# Side-chain replacements in a nanobody against a Helicobacter cetorum copper iron binding protein

Target, the copper iron binding protein: MKASFFVPTITSGSCIERLESYIGDLDGVSHVDVSVAKKKVLVKFSSATSTKAIVEAIRDAGYEAMFNAEEDF

Starting nanobody: EVQLQASGGGLVQPGGSLRLSCAASGITSLINVMSWYRQAPGKQREVVATITSGGRPNYQDSVEGRFTISRDMAKNTVYLQMNSLKPEDTAVYFCNAIIMRSRILEYWGQGTQVTVSS

Backbone model:
């Protein structure tokens, strides 16, 4: 599964490692792609996790996020 | 009507300080994120700092340690304390508010000019 998240609190490339760590620690996440310019995070994941859990992981990392159901990757 | 009113810009010497303010009015919902952006002549607008409703700040690498973002939840106001200013900080600074409920609502203020020159 793939999902896109709007993360308006991304400020620079230094955010990438922290976001990848928190999201990547979830069971079922296979890939995390952070776009600083677009303020978006793309996640590939299995049914072992959910978009809600991913949003919560992003918030735990210190960012604000919303799952973007209508967004192209 | 939603309005974001930014103020506090000006001319300052290198190494100086300025404090920007931006008050949001006409918004009755929780503002999830307030931010400062800047745009220098001939450049794209870039994020400077963001702050969540819980008070967690994030900074662009070039300003971290020099700038401090804060907000007053009761006044729906965001501040940017800018210390150790450099000529490359010269830009128009814009405030931004984002509401995340059923969908994303984004509001922009007019800019305030910051000029750092000797």

The site lay mainly on two target loops, Pro8 to Ser12 and Gly62 to Met66, flanked by Phe6 and Lys39 on strands and Ser14 and Arg59 on helices. The nanobody's CDR2 hydrogen-bonded to both loops, while its CDR3 covered a nonpolar patch formed by target Phe6, Pro8 and Met66. Numbering is sequential along each chain and follows no antibody scheme.

All structures, and all gains, losses and neutral effects, were estimated by computation rather than measured. Each mutant was made from and compared with the baseline, the best design up to that point.

1. Our calculations indicated that N58L disfavored complex formation. In CDR2, Asn58 had hydrogen-bonded to the backbone of target Gly62 and rested against Tyr63. Leucine is similar in size but cannot make that bond, which may be why the mutant could not be placed reliably.

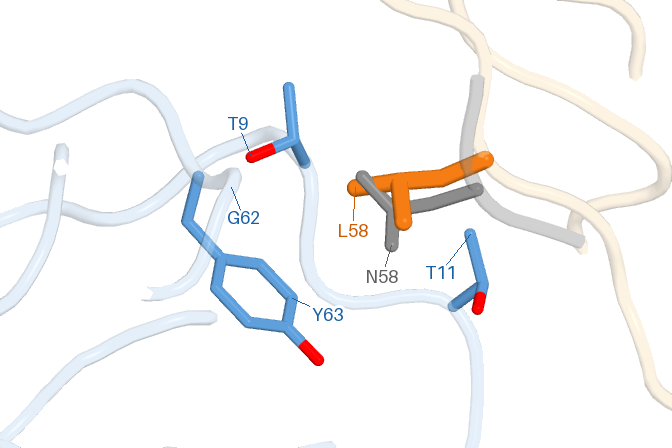
N58L beside target Thr9, Thr11, Gly62 and Tyr63, with the old side chain gray, the new one orange and target residues blue. Each close-up shows one of several predicted models, with close polar atoms joined by dashes; the text goes by what most predictions agree on, which may be fewer bonds.

2. Given R101N, the nanobody was expected to bind about as well as before. Either side chain at this CDR3 position only grazed target Met66, suggesting that the charge mattered little. Binder Thr50 lost its hydrogen bond to target Thr9, and the replacement was not kept.

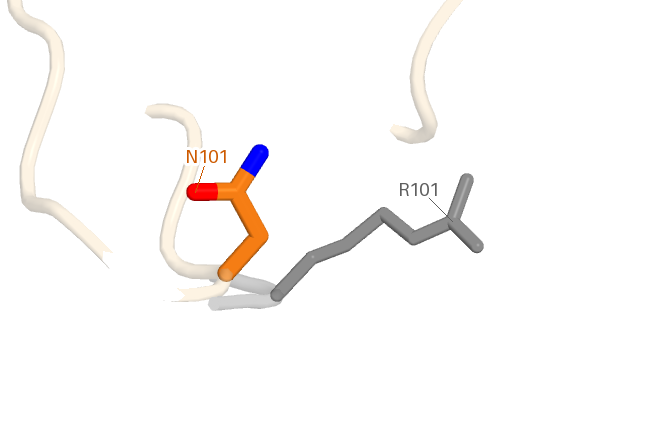
R101N, with no target residue near enough to be drawn.

3. Y59N left predicted binding essentially unchanged and was not adopted. This CDR2 residue bonded to target Thr11 through its backbone, which asparagine did as well as tyrosine. A hydrogen bond between binder Tyr37 and target Lys39 disappeared without evident cost.

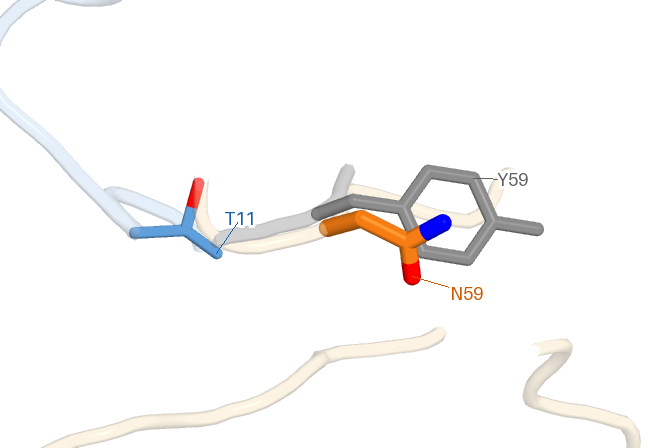
Y59N beside target Thr11.

4. By the model's reckoning, R56D gave a stronger binder, and it became the baseline. Arg56 in CDR2 had lain against target Gly62 with its positive charge near target Arg18. Aspartate preserved the Gly62 contact, so relief of charge repulsion was the likely benefit.

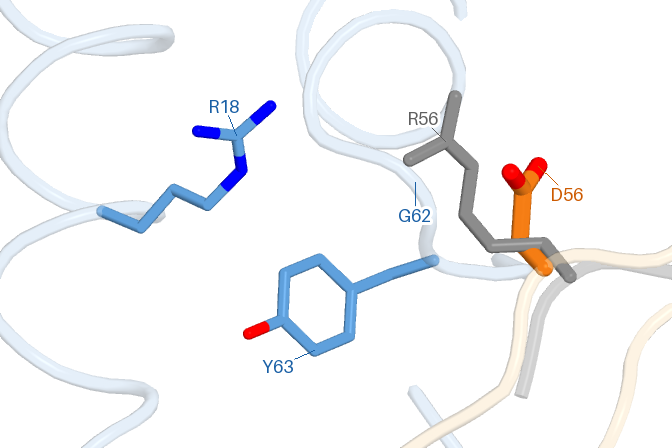
R56D among target Arg18, Gly62 and Tyr63.

5. Relative to the baseline, Y59D made a far poorer predicted binder. Tyrosine had supported a backbone bond to target Thr11, whereas the mutant had no dependable binding geometry. Since the similarly sized asparagine was tolerated, the negative charge was a likelier cause than loss of the ring.

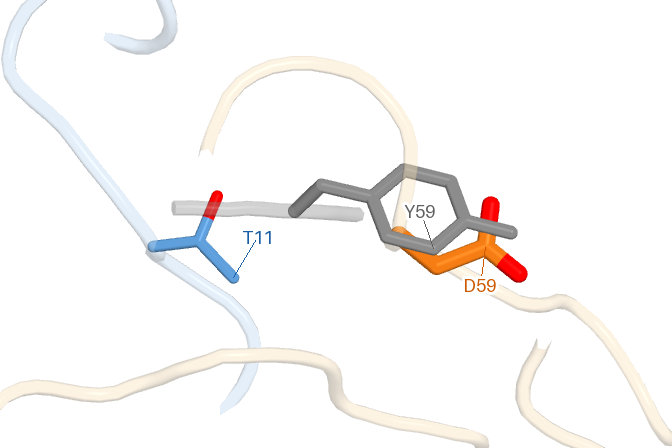
Y59D beside target Thr11.

6. With T50K+S102Y, the complex was predicted to form much less readily, and no convincing arrangement emerged. Thr50 in CDR2 had fitted against target Thr9 and Thr11, bonding to the Thr9 backbone, while Ser102 in CDR3 had merely brushed target Met66. A long, charged lysine plausibly suited this close fit poorly, but the replacements were not tested separately.

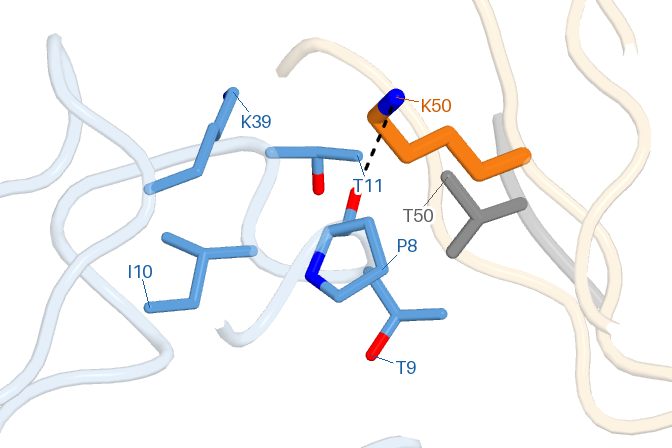
T50K among target Pro8, Thr9, Ile10, Thr11 and Lys39.

7. The calculations indicated that M100S disfavored association. Met100 in CDR3 had stretched across target Phe6, Pro8, Glu64 and Met66, and without it the nanobody's placement became uncertain. Small, polar serine presumably could not cover this largely nonpolar surface.

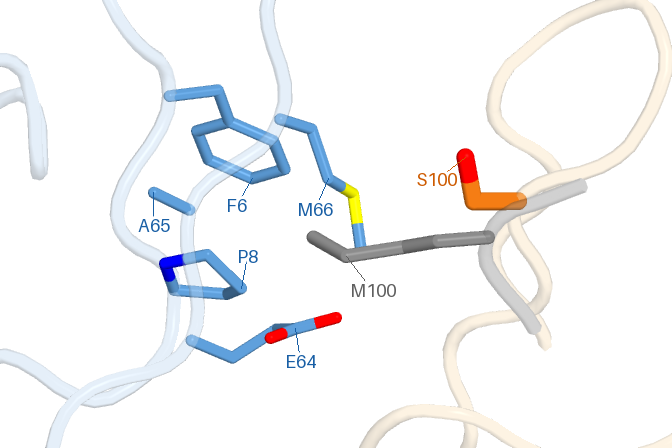
M100S among target Phe6, Pro8, Glu64, Ala65 and Met66.

8. Given N32K+S102I, the nanobody was expected to bind worse. Position 32 in CDR1 still only skimmed target Glu64, with no salt bridge from the lysine, and position 102 remained marginal to target Met66. Binder Met100 exchanged its contact with target Phe6 for one with Ala65, a possible cost that could not be assigned to either replacement.

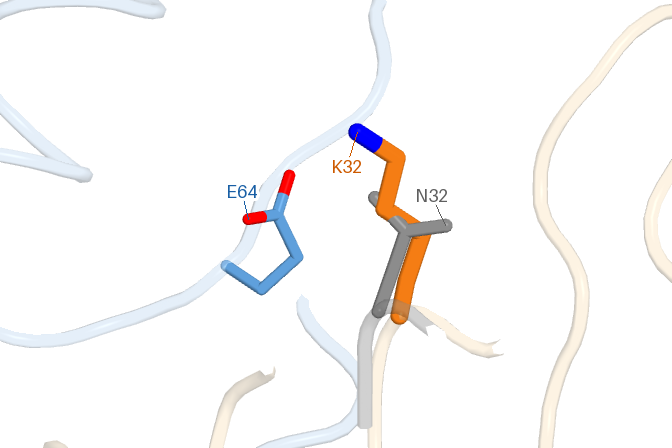
N32K beside target Glu64.

9. G54R strengthened predicted binding and was carried forward. Gly54 in CDR2 had made no lasting contact. Arginine reached the target to form a salt bridge with Glu64, hydrogen-bond to the Tyr63 backbone and lie against Arg59. These gains apparently outweighed the proximity of two positive charges.

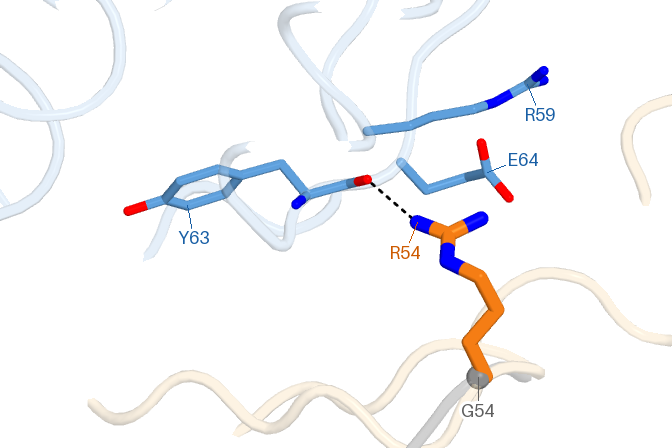
G54R among target Arg59, Tyr63 and Glu64.

10. The model judged the T52S mutant a weaker binder than the baseline. Thr52 in CDR2 had lightly touched target Thr9, Gly62, Tyr63 and Glu64, of which serine retained only Glu64. Binder Met100 again shifted from target Phe6 to Ala65. The threonine methyl group may have filled a small space between the target loops.

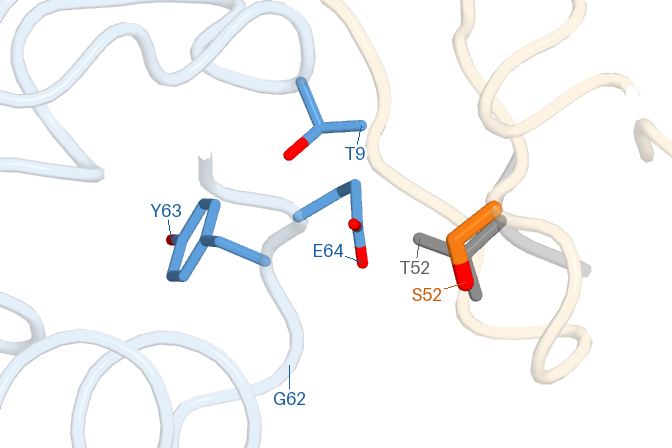
T52S among target Thr9, Gly62, Tyr63 and Glu64.

11. Relative to the baseline, Y59N+R101L made a better predicted binder, and both replacements were retained. Binder Asn59 kept the backbone bond to target Thr11, and Leu101 only grazed target Met66, so the local contacts did not explain the gain. It may have come from framework Asp61, which acquired a backbone hydrogen bond and packing with target Ser12. Y59N had been neutral earlier, but neither replacement was tested alone on this baseline.

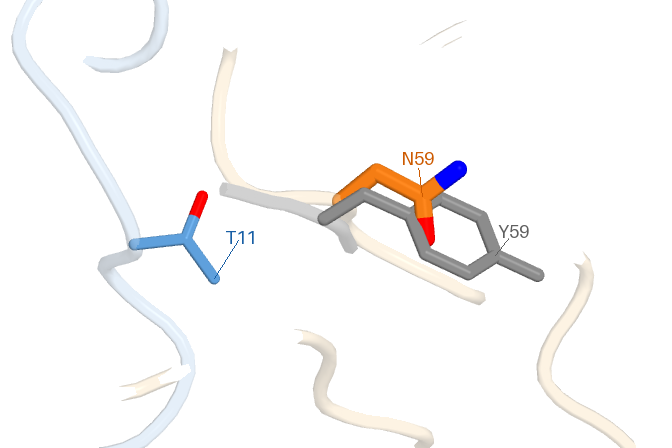
Y59N, from the double mutant, beside target Thr11.

12. After R54N+D56P, the complex was expected to form far less readily, and its geometry was unresolved. In the current baseline, binder Asp56 contacted target Gly62, while Arg54 only brushed target Arg59 and Asp60, so its salt bridge was evidently not a constant feature. Losing the arginine, losing the aspartate or constraining CDR2 with proline could each have contributed.

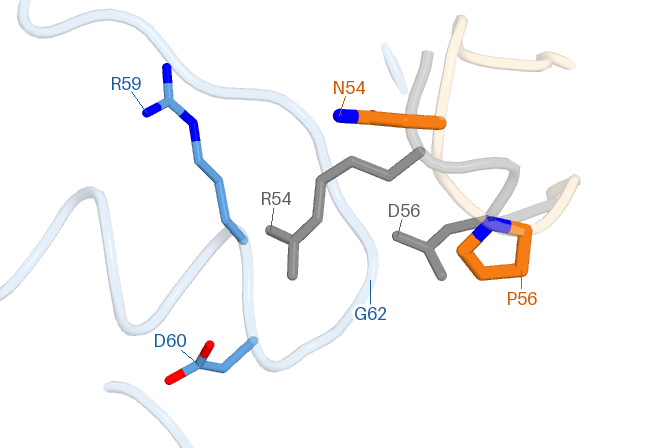
R54N+D56P near target Arg59, Asp60 and Gly62.

13. Our calculations indicated that T50Q strongly disfavored complex formation. Glutamine touched target Thr9 and Thr11 but bonded to the backbone of Pro8 instead of Thr9. Binder Asn59 lost its bond to target Thr11, and binder Asp61 lost its backbone bond and packing with target Ser12. The longer side chain seemed to dislodge its neighbors from this loop, consistent with the mutant containing Lys50.

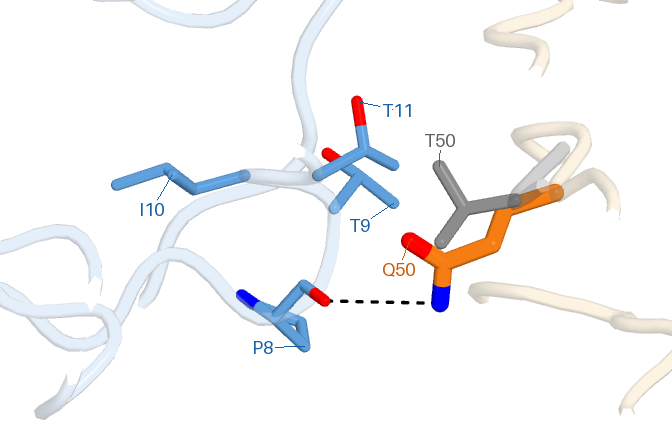
T50Q among target Pro8, Thr9, Ile10 and Thr11.

14. Given T52F, the nanobody was expected to bind far worse. Thr52 had been seated against target Tyr63, and with phenylalanine no credible complex was found. The ring was probably too large for a space that serine had underfilled.

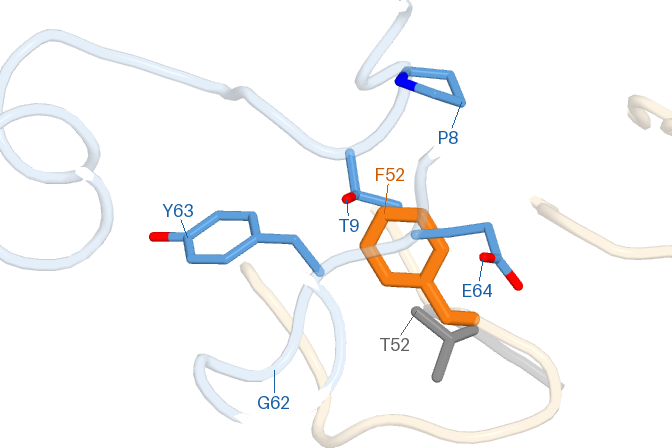
T52F laid onto the earlier design's pose, among target Pro8, Thr9, Gly62, Tyr63 and Glu64.

15. R54P+D56I weakened predicted binding. Binder Ile56 still met target Gly62, but Pro54 lacked arginine's light contacts with target Arg59 and Asp60. Binder Thr52 left target Tyr63, although binder Ile98 gained contact with target Phe6. Altered charge or loop shape could have been responsible, and the individual contributions were unknown.

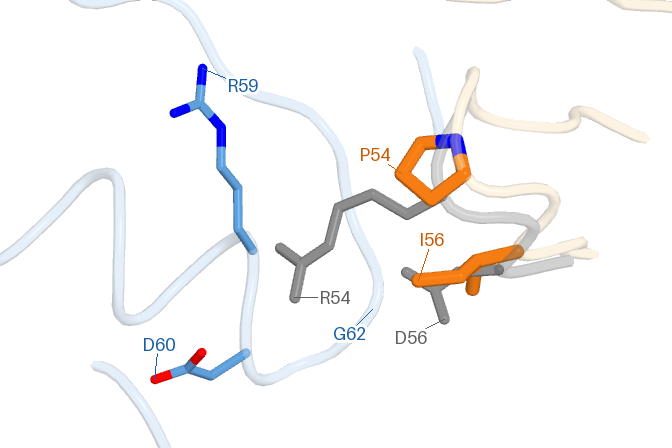
R54P+D56I near target Arg59, Asp60 and Gly62.

16. By the model's reckoning, R54I gave a weaker binder than the baseline. Isoleucine found no steady partner, and binder Thr52 again lost target Tyr63. This single replacement suggested that arginine's reach or charge was useful even when its direct contacts looked slight.

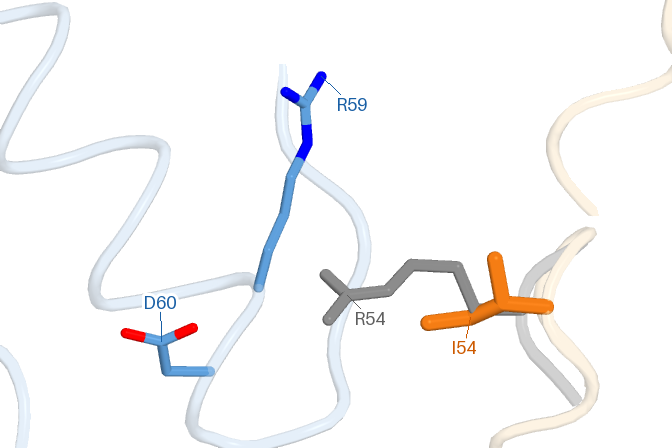
R54I near target Arg59 and Asp60.

17. Relative to the baseline, N32Y+I104F made a much poorer predicted binder. Tyr32 pressed against target Glu64 and Met66, and Phe104 in CDR3 added target Phe73 to the existing Phe6 and Met66 contacts. Binder Arg54 also regained its salt bridge. However, binder Thr52 lost target Tyr63, and binder Met100 lost target Pro8 and Glu64. The added bulk may have displaced more valuable packing, though neither ring could be singled out.

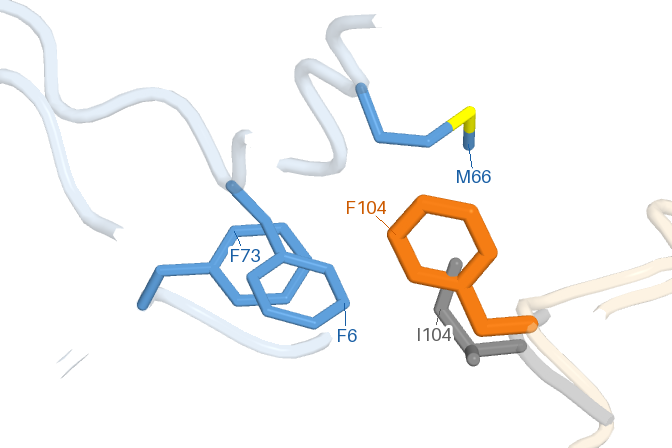
I104F among target Phe6, Met66 and Phe73.

The best design was mutant 11, carrying G54R+R56D+Y59N+R101L. It was predicted to bind far better than the starting nanobody, with moderate confidence in the modelled interface.

Its sequence: EVQLQASGGGLVQPGGSLRLSCAASGITSLINVMSWYRQAPGKQREVVATITSRGDPNNQDSVEGRFTISRDMAKNTVYLQMNSLKPEDTAVYFCNAIIMLSRILEYWGQGTQVTVSS

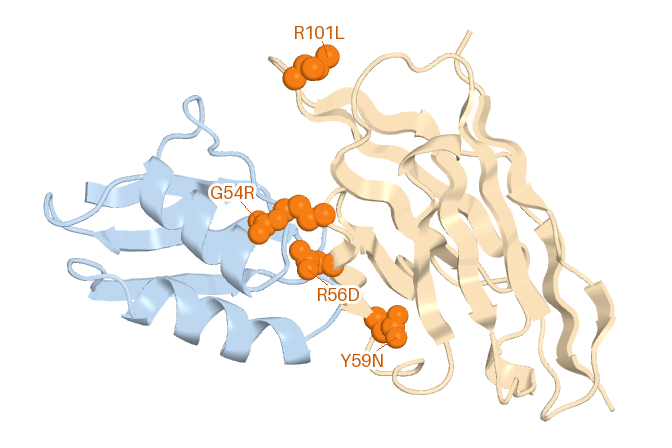
The whole final complex, with the target pale blue, the binder pale orange and side chains differing from the start as orange spheres.

The predictions favored a binder that met both target loops with compact polar side chains. Thr50 and Asn58 bonded to the backbones of target Thr9 and Gly62, Thr52 fitted against target Tyr63, and Asp61 bonded to target Ser12 and Ser14. Nonpolar residues completed the interface, with Val33 and Val47 against target Thr9 and Thr11, and Ile98, Met100 and Ile104 over the target's Phe6, Pro8 and Met66 patch. Around this core, the preferred binder residues were arginine at 54, aspartate rather than arginine at 56, and a neutral residue at 59, best as asparagine paired with Leu101. The predictions argued against lengthening residue 50, resizing residue 52, removing the amide at 58, placing a negative charge at 59 or shortening Met100, and against adding bulk that gained new contacts at the expense of the central packing.